A minibinder for an Xre/MbcA/ParS-like antitoxin

Our target is an antitoxin protein containing an Xre/MbcA/ParS-like toxin-binding domain. The site is a largely helical surface, with a hydrophobic patch bordered by polar and charged residues.

Here is the target: MLAELLPAPAYHNYRCRLEASLQITLDASEQEIHALIVAGFAAERVKMFSDLGVYDAAALNQIIPLATLYTRLARNQRLSLGESDRLFRLAHVTAMAEALFGDVKKARRWLSKPKQRFAWQPPIALLSTTQGTRMVEELLIQVAEGLAL

And here is our starting binder, 88 residues long: SNDMSPEDKKAIAAREKSADKKVGKLSNMQLEVVGEPDPEIAEAKAAEVQALVKKLNPEEQKIARMVLKFVDEDGQAKRKEAEEEALQ

Co-folded model of the target and the binder:
Amino acid sequence: MLAELLPAPAYHNYRCRLEASLQITLDASEQEIHALIVAGFAAERVKMFSDLGVYDAAALNQIIPLATLYTRLARNQRLSLGESDRLFRLAHVTAMAEALFGDVKKARRWLSKPKQRFAWQPPIALLSTTQGTRMVEELLIQVAEGLAL
Amino acid sequence: SNDMSPEDKKAIAAREKSADKKVGKLSNMQLEVVGEPDPEIAEAKAAEVQALVKKLNPEEQKIARMVLKFVDEDGQAKRKEAEEEALQ
């Protein structure tokens, strides 16, 4: 994971944030994380992001249509593989930014603000694809390297 | 035995997809309501949304009402934050 390129204190904080959001243990390997995504996260994980004010209704709708989310909650169903992969990408990049900036509000503003390097799209919009997610990860690592100076 | 045929599984999936689409459309309409500055236009659109909810089956209505409540509360919170920022 590119998050391992963060400075050691930030990487530890990143893992703590993943544990809190997705119940991924601090020592989970990449193979174990992959297995959790394939198995599907509980739909309650998405609602917890909403309840904590992490993302608004429009952002949650990008992970899973709200109608589908509330249907899964009502039926005690897990997220699909694709929904879980999108949730993981969102939680992963959010945790990286929060760990790096040390301020939840700063991190969320940064993820929501259009960037010239992304053709004036916000970083959060790039998380729809694996390639876009990597572009955001790489920018966060570059920021971390600049802060270390 | 509760084994479902492949045809039954497909029919259930199609119904769920149709329900998600109908409720999703209502969700988008409600987003327009909460973003509408003209109160008479907002009220008319909100009434249209409620009329469409009543055409749904009972399970769909329950889900729709939960989704619409969430969208409305989210919109009110956003409006309140914007008003506070404008006053500073």

The binder presents its first and third helices to the target's Leu66, Tyr70 and their neighbours, with the target's Asp56 at one edge and Arg75 at another. Every complex we discuss is a computed model, and every outcome is predicted from such models, not measured. All mutations are in the binder, and each variant is built on and compared with the current lead, the best design so far.

1. We begin with glutamate in place of Leu31 and alanine in place of Val67. The pair is predicted to diminish binding. Val67 rests against the target's Leu66 and Tyr70, while Leu31 has no steady partner. Alanine may leave that patch underfilled, but the variant cannot be placed reliably on the target, so the starting design remains our lead.

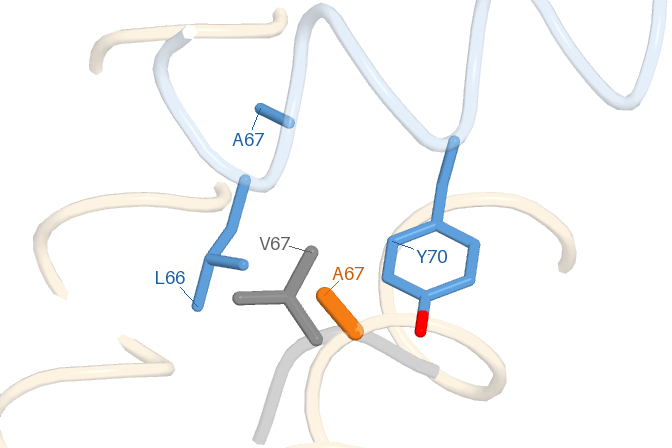
Alanine in place of Val67, with the old side chain gray, the new one orange, and target Leu66, Ala67 and Tyr70 blue. In every panel, a dashed line is a polar contact in that particular model; a bond that most other predictions lack is treated as absent in the text.

2. Phenylalanine in place of Ser27, with histidine in place of Ile63, is predicted to diminish binding. Ser27 only grazes the target's Leu66, and Ile63 lies against its Thr71. Crowding or lost hydrophobic contact could be responsible, though no dependable arrangement emerges to tell us. We keep neither mutation.

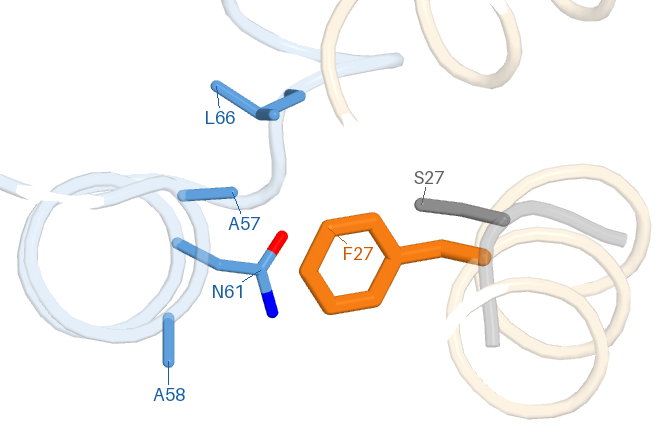
Phenylalanine in place of Ser27, with target Ala57, Ala58, Asn61 and Leu66.

3. Next comes isoleucine in place of Asp20, which is predicted to boost binding greatly. Aspartate touches and hydrogen-bonds to the target's Thr68. Isoleucine gives up that bond but covers both Thr68 and Thr71, whose methyl groups probably suit a hydrocarbon better than a charge. Elsewhere, the binder's Glu16 and Asn28 gain hydrogen bonds to target Gln77 and Asn61, respectively. This becomes the current lead.

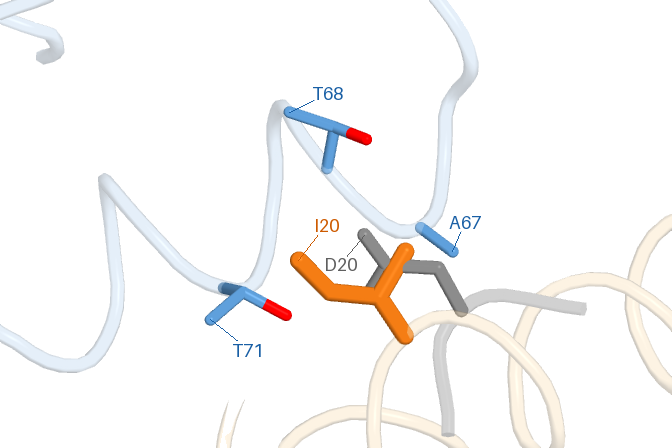
Isoleucine in place of Asp20, with target Ala67, Thr68 and Thr71.

4. With valine in place of Leu31 and serine in place of Asp74, the prediction is diminished binding. In the current lead, Leu31 reaches the target's Ala57, Ala58 and Asn61; the shorter valine loses them. Serine still touches target Ala57, but lacks aspartate's hydrogen bond to that backbone and its contact with Asp56. We cannot separate the two effects, and the lead stands.

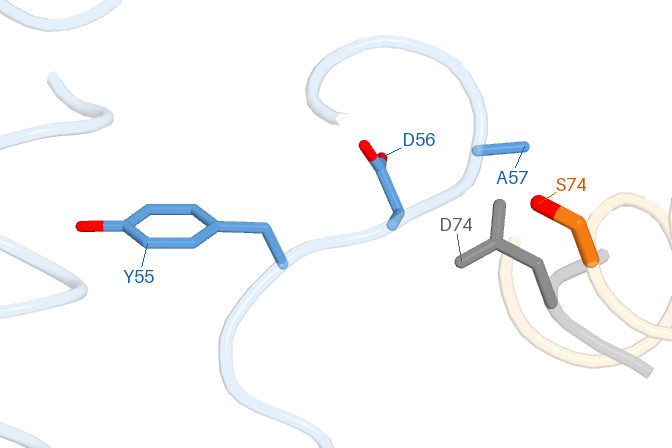
Serine in place of Asp74, with target Tyr55, Asp56 and Ala57.

5. Aspartate in place of Ile12 and isoleucine in place of Val71 are together predicted to boost binding. Position 12, previously without a steady partner, forms a salt bridge to the target's Arg75. Isoleucine settles against target Leu66, which valine only brushes. Either the charge pairing or the extra reach could help, and we carry both forward.

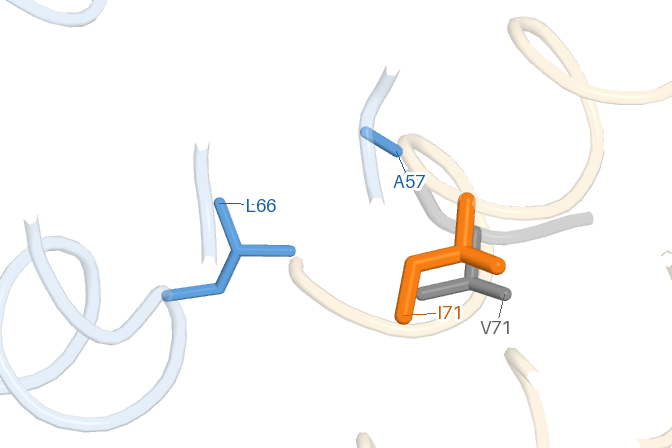
Isoleucine in place of Val71, with target Ala57 and Leu66.

6. Now take phenylalanine in place of Glu59, arginine in place of Met66 and isoleucine in place of Phe70. These are predicted to diminish binding sharply. In the lead, Glu59 pairs with target Arg75, Met66 lies on target Tyr70, and Phe70 spans target Ser50, Ala57, Leu60 and Leu66. Disturbing all three plausibly costs both charge pairing and packing, but the variant has no trustworthy bound structure. We set it aside.

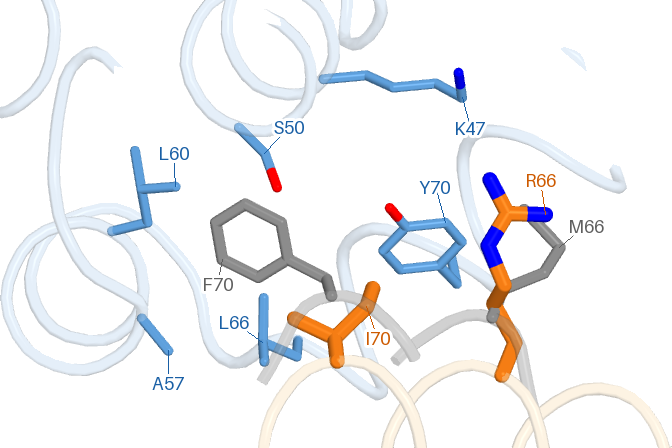
Isoleucine in place of Phe70 and arginine in place of Met66, with target residues including Leu60, Leu66 and Tyr70.

7. Glutamine in place of Glu16, with phenylalanine in place of Leu31, is predicted to leave binding about the same. Glutamine trades a salt bridge to target Arg75 for a hydrogen bond. Phenylalanine keeps leucine's partners and adds target Leu66, while the binder's Asn28 loses its bond to target Asn61. Gains and losses may cancel, and the lead is unchanged.

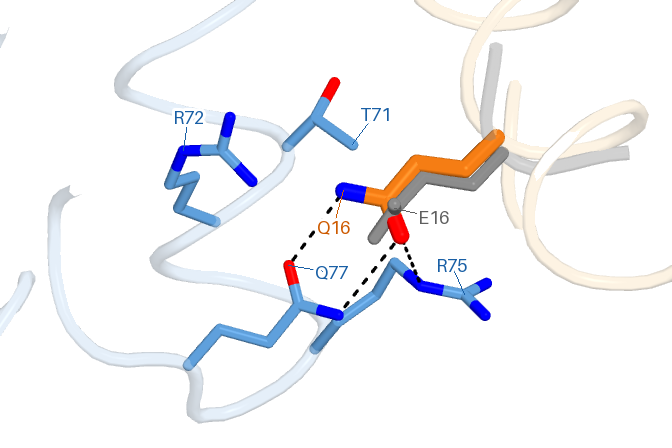
Glutamine in place of Glu16, with target Thr71, Arg72, Arg75 and Gln77.

8. Valine in place of Ile20 and proline in place of Asp74 make little difference to predicted binding. Valine still covers the target's Thr68 and Thr71, suggesting that a smaller branched hydrocarbon suffices. Proline loses aspartate's contacts with target Asp56 and Ala57, so those may be dispensable. We stay with the current lead.

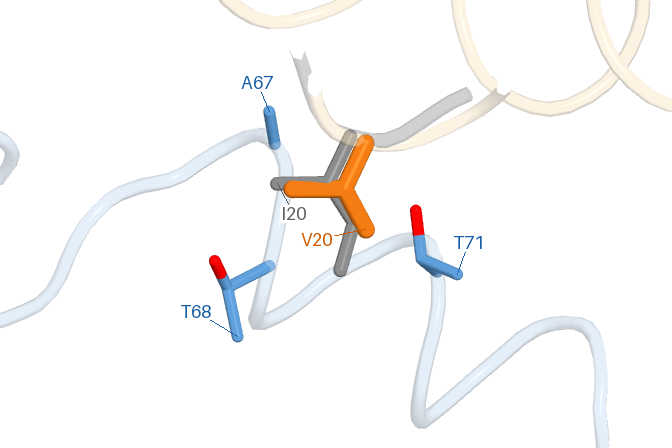
Valine in place of Ile20, with target Ala67, Thr68 and Thr71.

9. This variant has threonine in place of Ser27, glutamine in place of Asp74 and aspartate in place of Glu84, a combination predicted to boost binding. Where serine skims target Asn61, threonine meets target Leu66. Glutamine lies against target Gly53 and Ala57, and being neutral may ease repulsion from Asp56. Position 84, previously unengaged, gains a salt bridge to target Lys105. No single mutation can take the credit, and all three enter the lead.

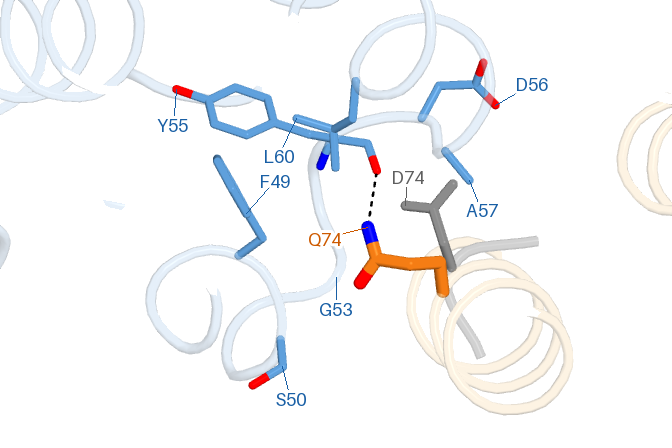
Glutamine in place of Asp74, with target residues including Gly53, Asp56 and Ala57.

10. Glutamine in place of Leu31, alongside isoleucine in place of Ala77, is predicted to diminish binding. Leucine's packing against target Ala57, Ala58 and Asn61 gives way to glancing contacts, and isoleucine loses alanine's contact with target Gly53. The binder's Glu16 also loses its salt bridge to target Arg75. Polarity at 31 or bulk at 77 may unsettle the fit, and we keep neither.

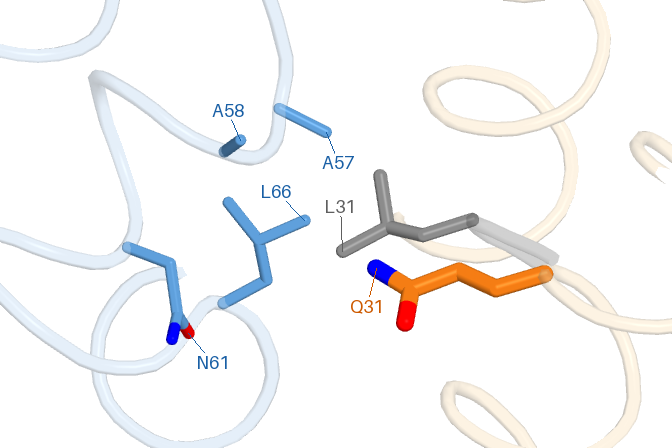
Glutamine in place of Leu31, with target Ala57, Ala58, Asn61 and Leu66.

11. Consider tryptophan in place of Val67. It is predicted to diminish binding severely. Valine sits against the target's Leu66 and Tyr70, and with tryptophan no convincing complex forms in the model. The likely reading is that this central space cannot hold so large a ring. The lead keeps its valine.

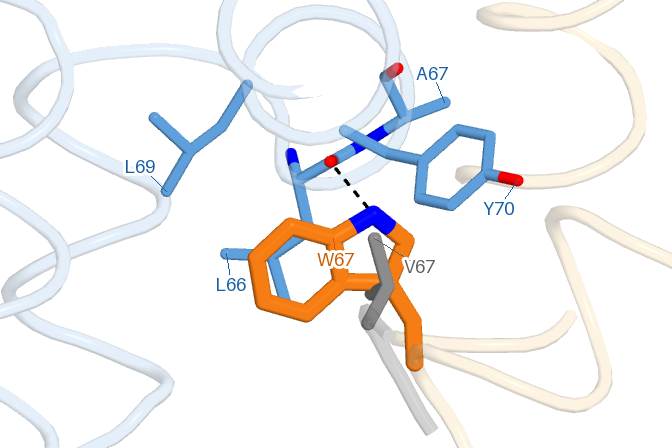
Tryptophan in place of Val67, with target Leu66, Ala67, Leu69 and Tyr70.

12. Serine in place of Asp38 is predicted to leave binding essentially unchanged. The position lies in a binder loop, where neither side chain makes lasting contact with the target. The current lead stays.

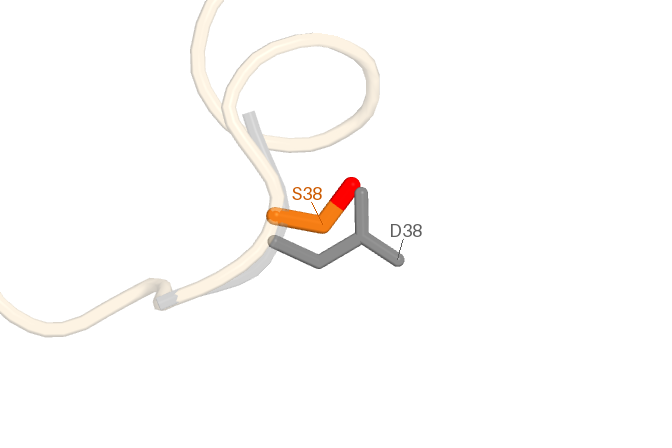
Serine in place of Asp38, with no target residue near enough to draw.

13. Here we have isoleucine in place of Arg15, glutamine in place of Glu16 and glutamate in place of Arg79, and predicted binding holds roughly level. Isoleucine removes a positive charge near target Arg75. Glutamine, however, gives up salt bridges to target Arg72 and Arg75, while hydrogen-bonding to Arg72 and Gln77. Less repulsion may offset less attraction. Position 79 has no steady partner either way, and none of these is carried forward.

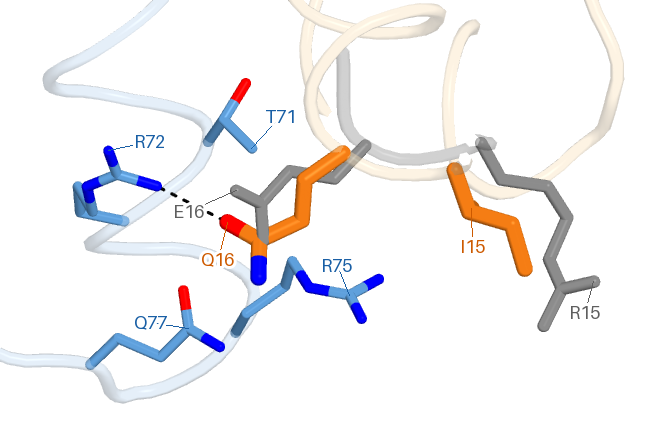
Glutamine in place of Glu16 and isoleucine in place of Arg15, with target Thr71, Arg72, Arg75 and Gln77.

14. Glutamine in place of Asp12, phenylalanine in place of Gly24 and tyrosine in place of Leu31 are predicted to diminish binding greatly. The charge that pairs with target Arg75 is gone. Rings arrive where glycine just reaches target Ala67 and where leucine meets target Ala57, Ala58 and Asn61. Crowding is plausible, especially at the glycine, but the variant's placement is too uncertain to say. We retain the lead.

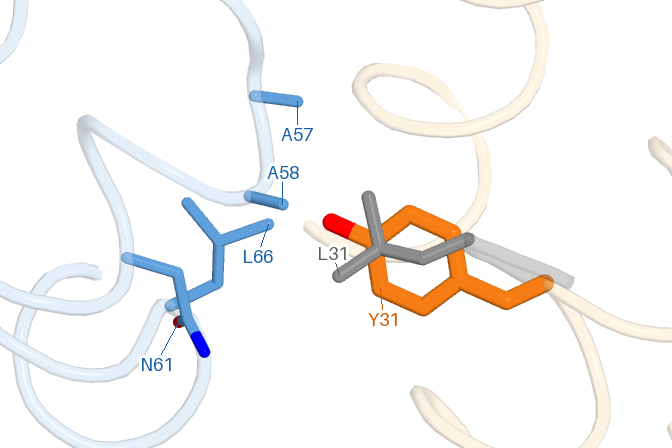
Tyrosine in place of Leu31, with target Ala57, Ala58, Asn61 and Leu66.

15. With aspartate in place of Glu59 and phenylalanine in place of Met66, binding is predicted to diminish. The shorter acid loses the salt bridge to target Arg75. Phenylalanine keeps methionine's contacts with target Tyr70 and Leu73 and adds Leu69, but the binder's Glu16 loses its links to target Arg72 and Gln77. Extra packing apparently fails to repay the polar losses, so the lead stands.

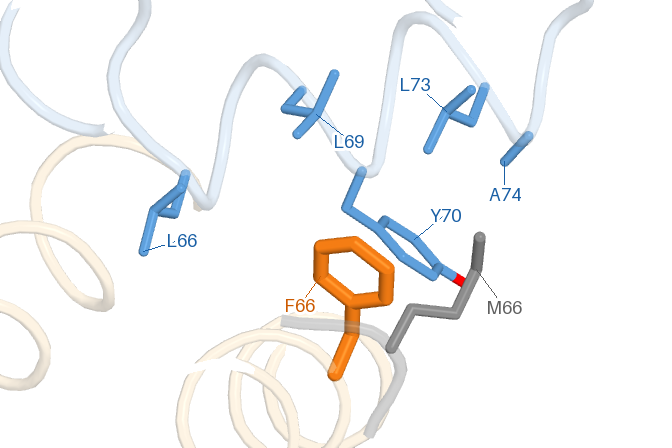
Phenylalanine in place of Met66, with target residues including Leu69, Tyr70 and Leu73.

16. Tyrosine in place of Glu59, with tryptophan in place of Phe70, is predicted to diminish binding steeply. Tyrosine hardly reaches target Arg75 and cannot replace the salt bridge. Tryptophan keeps target Leu66 and Tyr70 and adds Leu69, but abandons Phe49, Ser50 and Leu60, suggesting that it cannot sit where phenylalanine does. Neither mutation is kept.

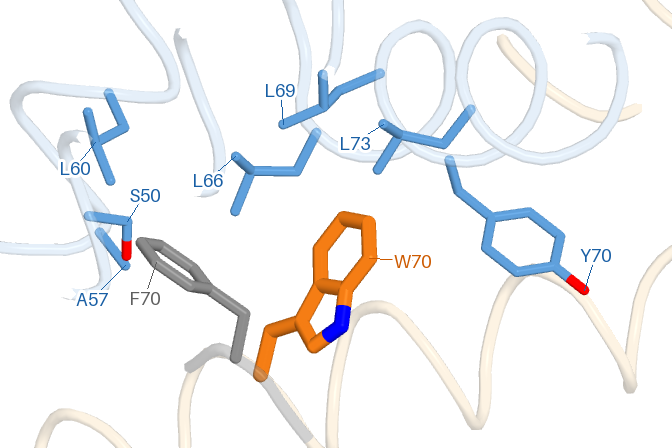
Tryptophan in place of Phe70, with target residues including Ser50, Leu60, Leu66, Leu69 and Tyr70.

17. Valine in place of Phe70 and glycine in place of Asp84 are predicted to diminish binding. Phenylalanine's broad contact shrinks to a faint touch on target Tyr70, and glycine loses the salt bridge to target Lys105. Both losses may contribute, and the current lead remains.

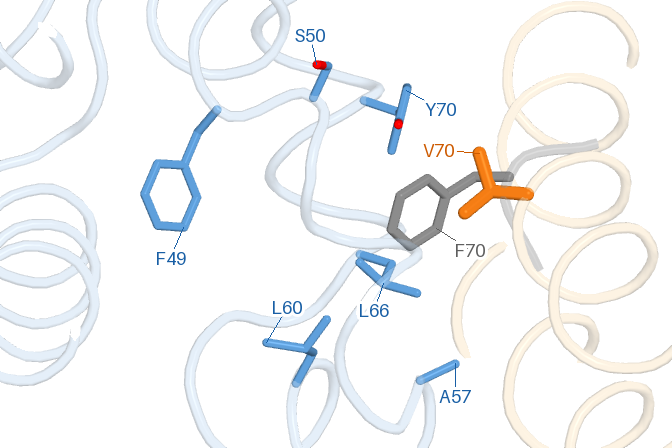
Valine in place of Phe70, with target Phe49, Ser50, Ala57, Leu60, Leu66 and Tyr70.

The best design overall is therefore variant 9, predicted to bind far better than the start. It carries Asp12, Ile20, Thr27, Ile71, Gln74 and Asp84.

Here is its sequence: SNDMSPEDKKADAAREKSAIKKVGKLTNMQLEVVGEPDPEIAEAKAAEVQALVKKLNPEEQKIARMVLKFIDEQGQAKRKEAEDEALQ

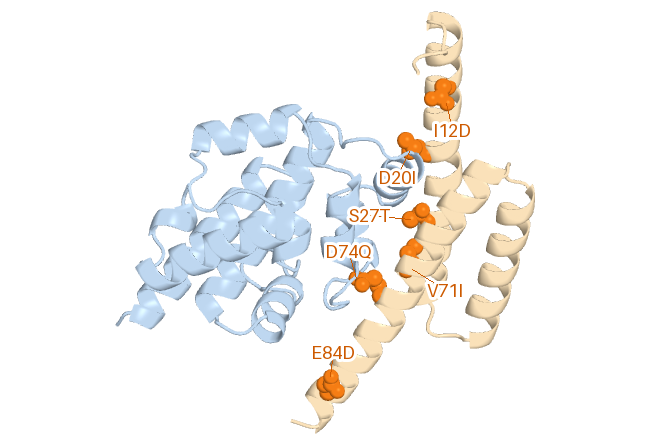
The whole final complex, with the target pale blue, the binder pale orange and side chains that differ from the start as orange spheres.

So what does this target want from a binder? On the first helix, the predictions favor a branched hydrophobic residue at position 20, facing target Thr68 and Thr71. Isoleucine there is the one gain traced to a single mutation, and valine appears acceptable. At binder position 31, leucine or phenylalanine maintains contact with target Ala57, Ala58 and Asn61.

On the third helix, they favor closely fitted hydrophobic side chains: Ile63, Met66, a compact Val67 and Phe70, gathered around target Leu66 and Tyr70. Around that core, they favor acids facing the target's basic residues, with binder Asp12, Glu16 and Glu59 at Arg75, Asp84 at Lys105, and Glu81 and Glu85 at Arg109. Glutamine seems tolerated at binder position 16, and the best design also uses it at 74, near target Asp56.

The predictions argue most directly against aspartate at binder position 20 and tryptophan at 67. More tentatively, because these mutations come in combinations, they discourage resizing Phe70, replacing Glu59, putting rings at 24 or 27, and making 31 shorter or polar.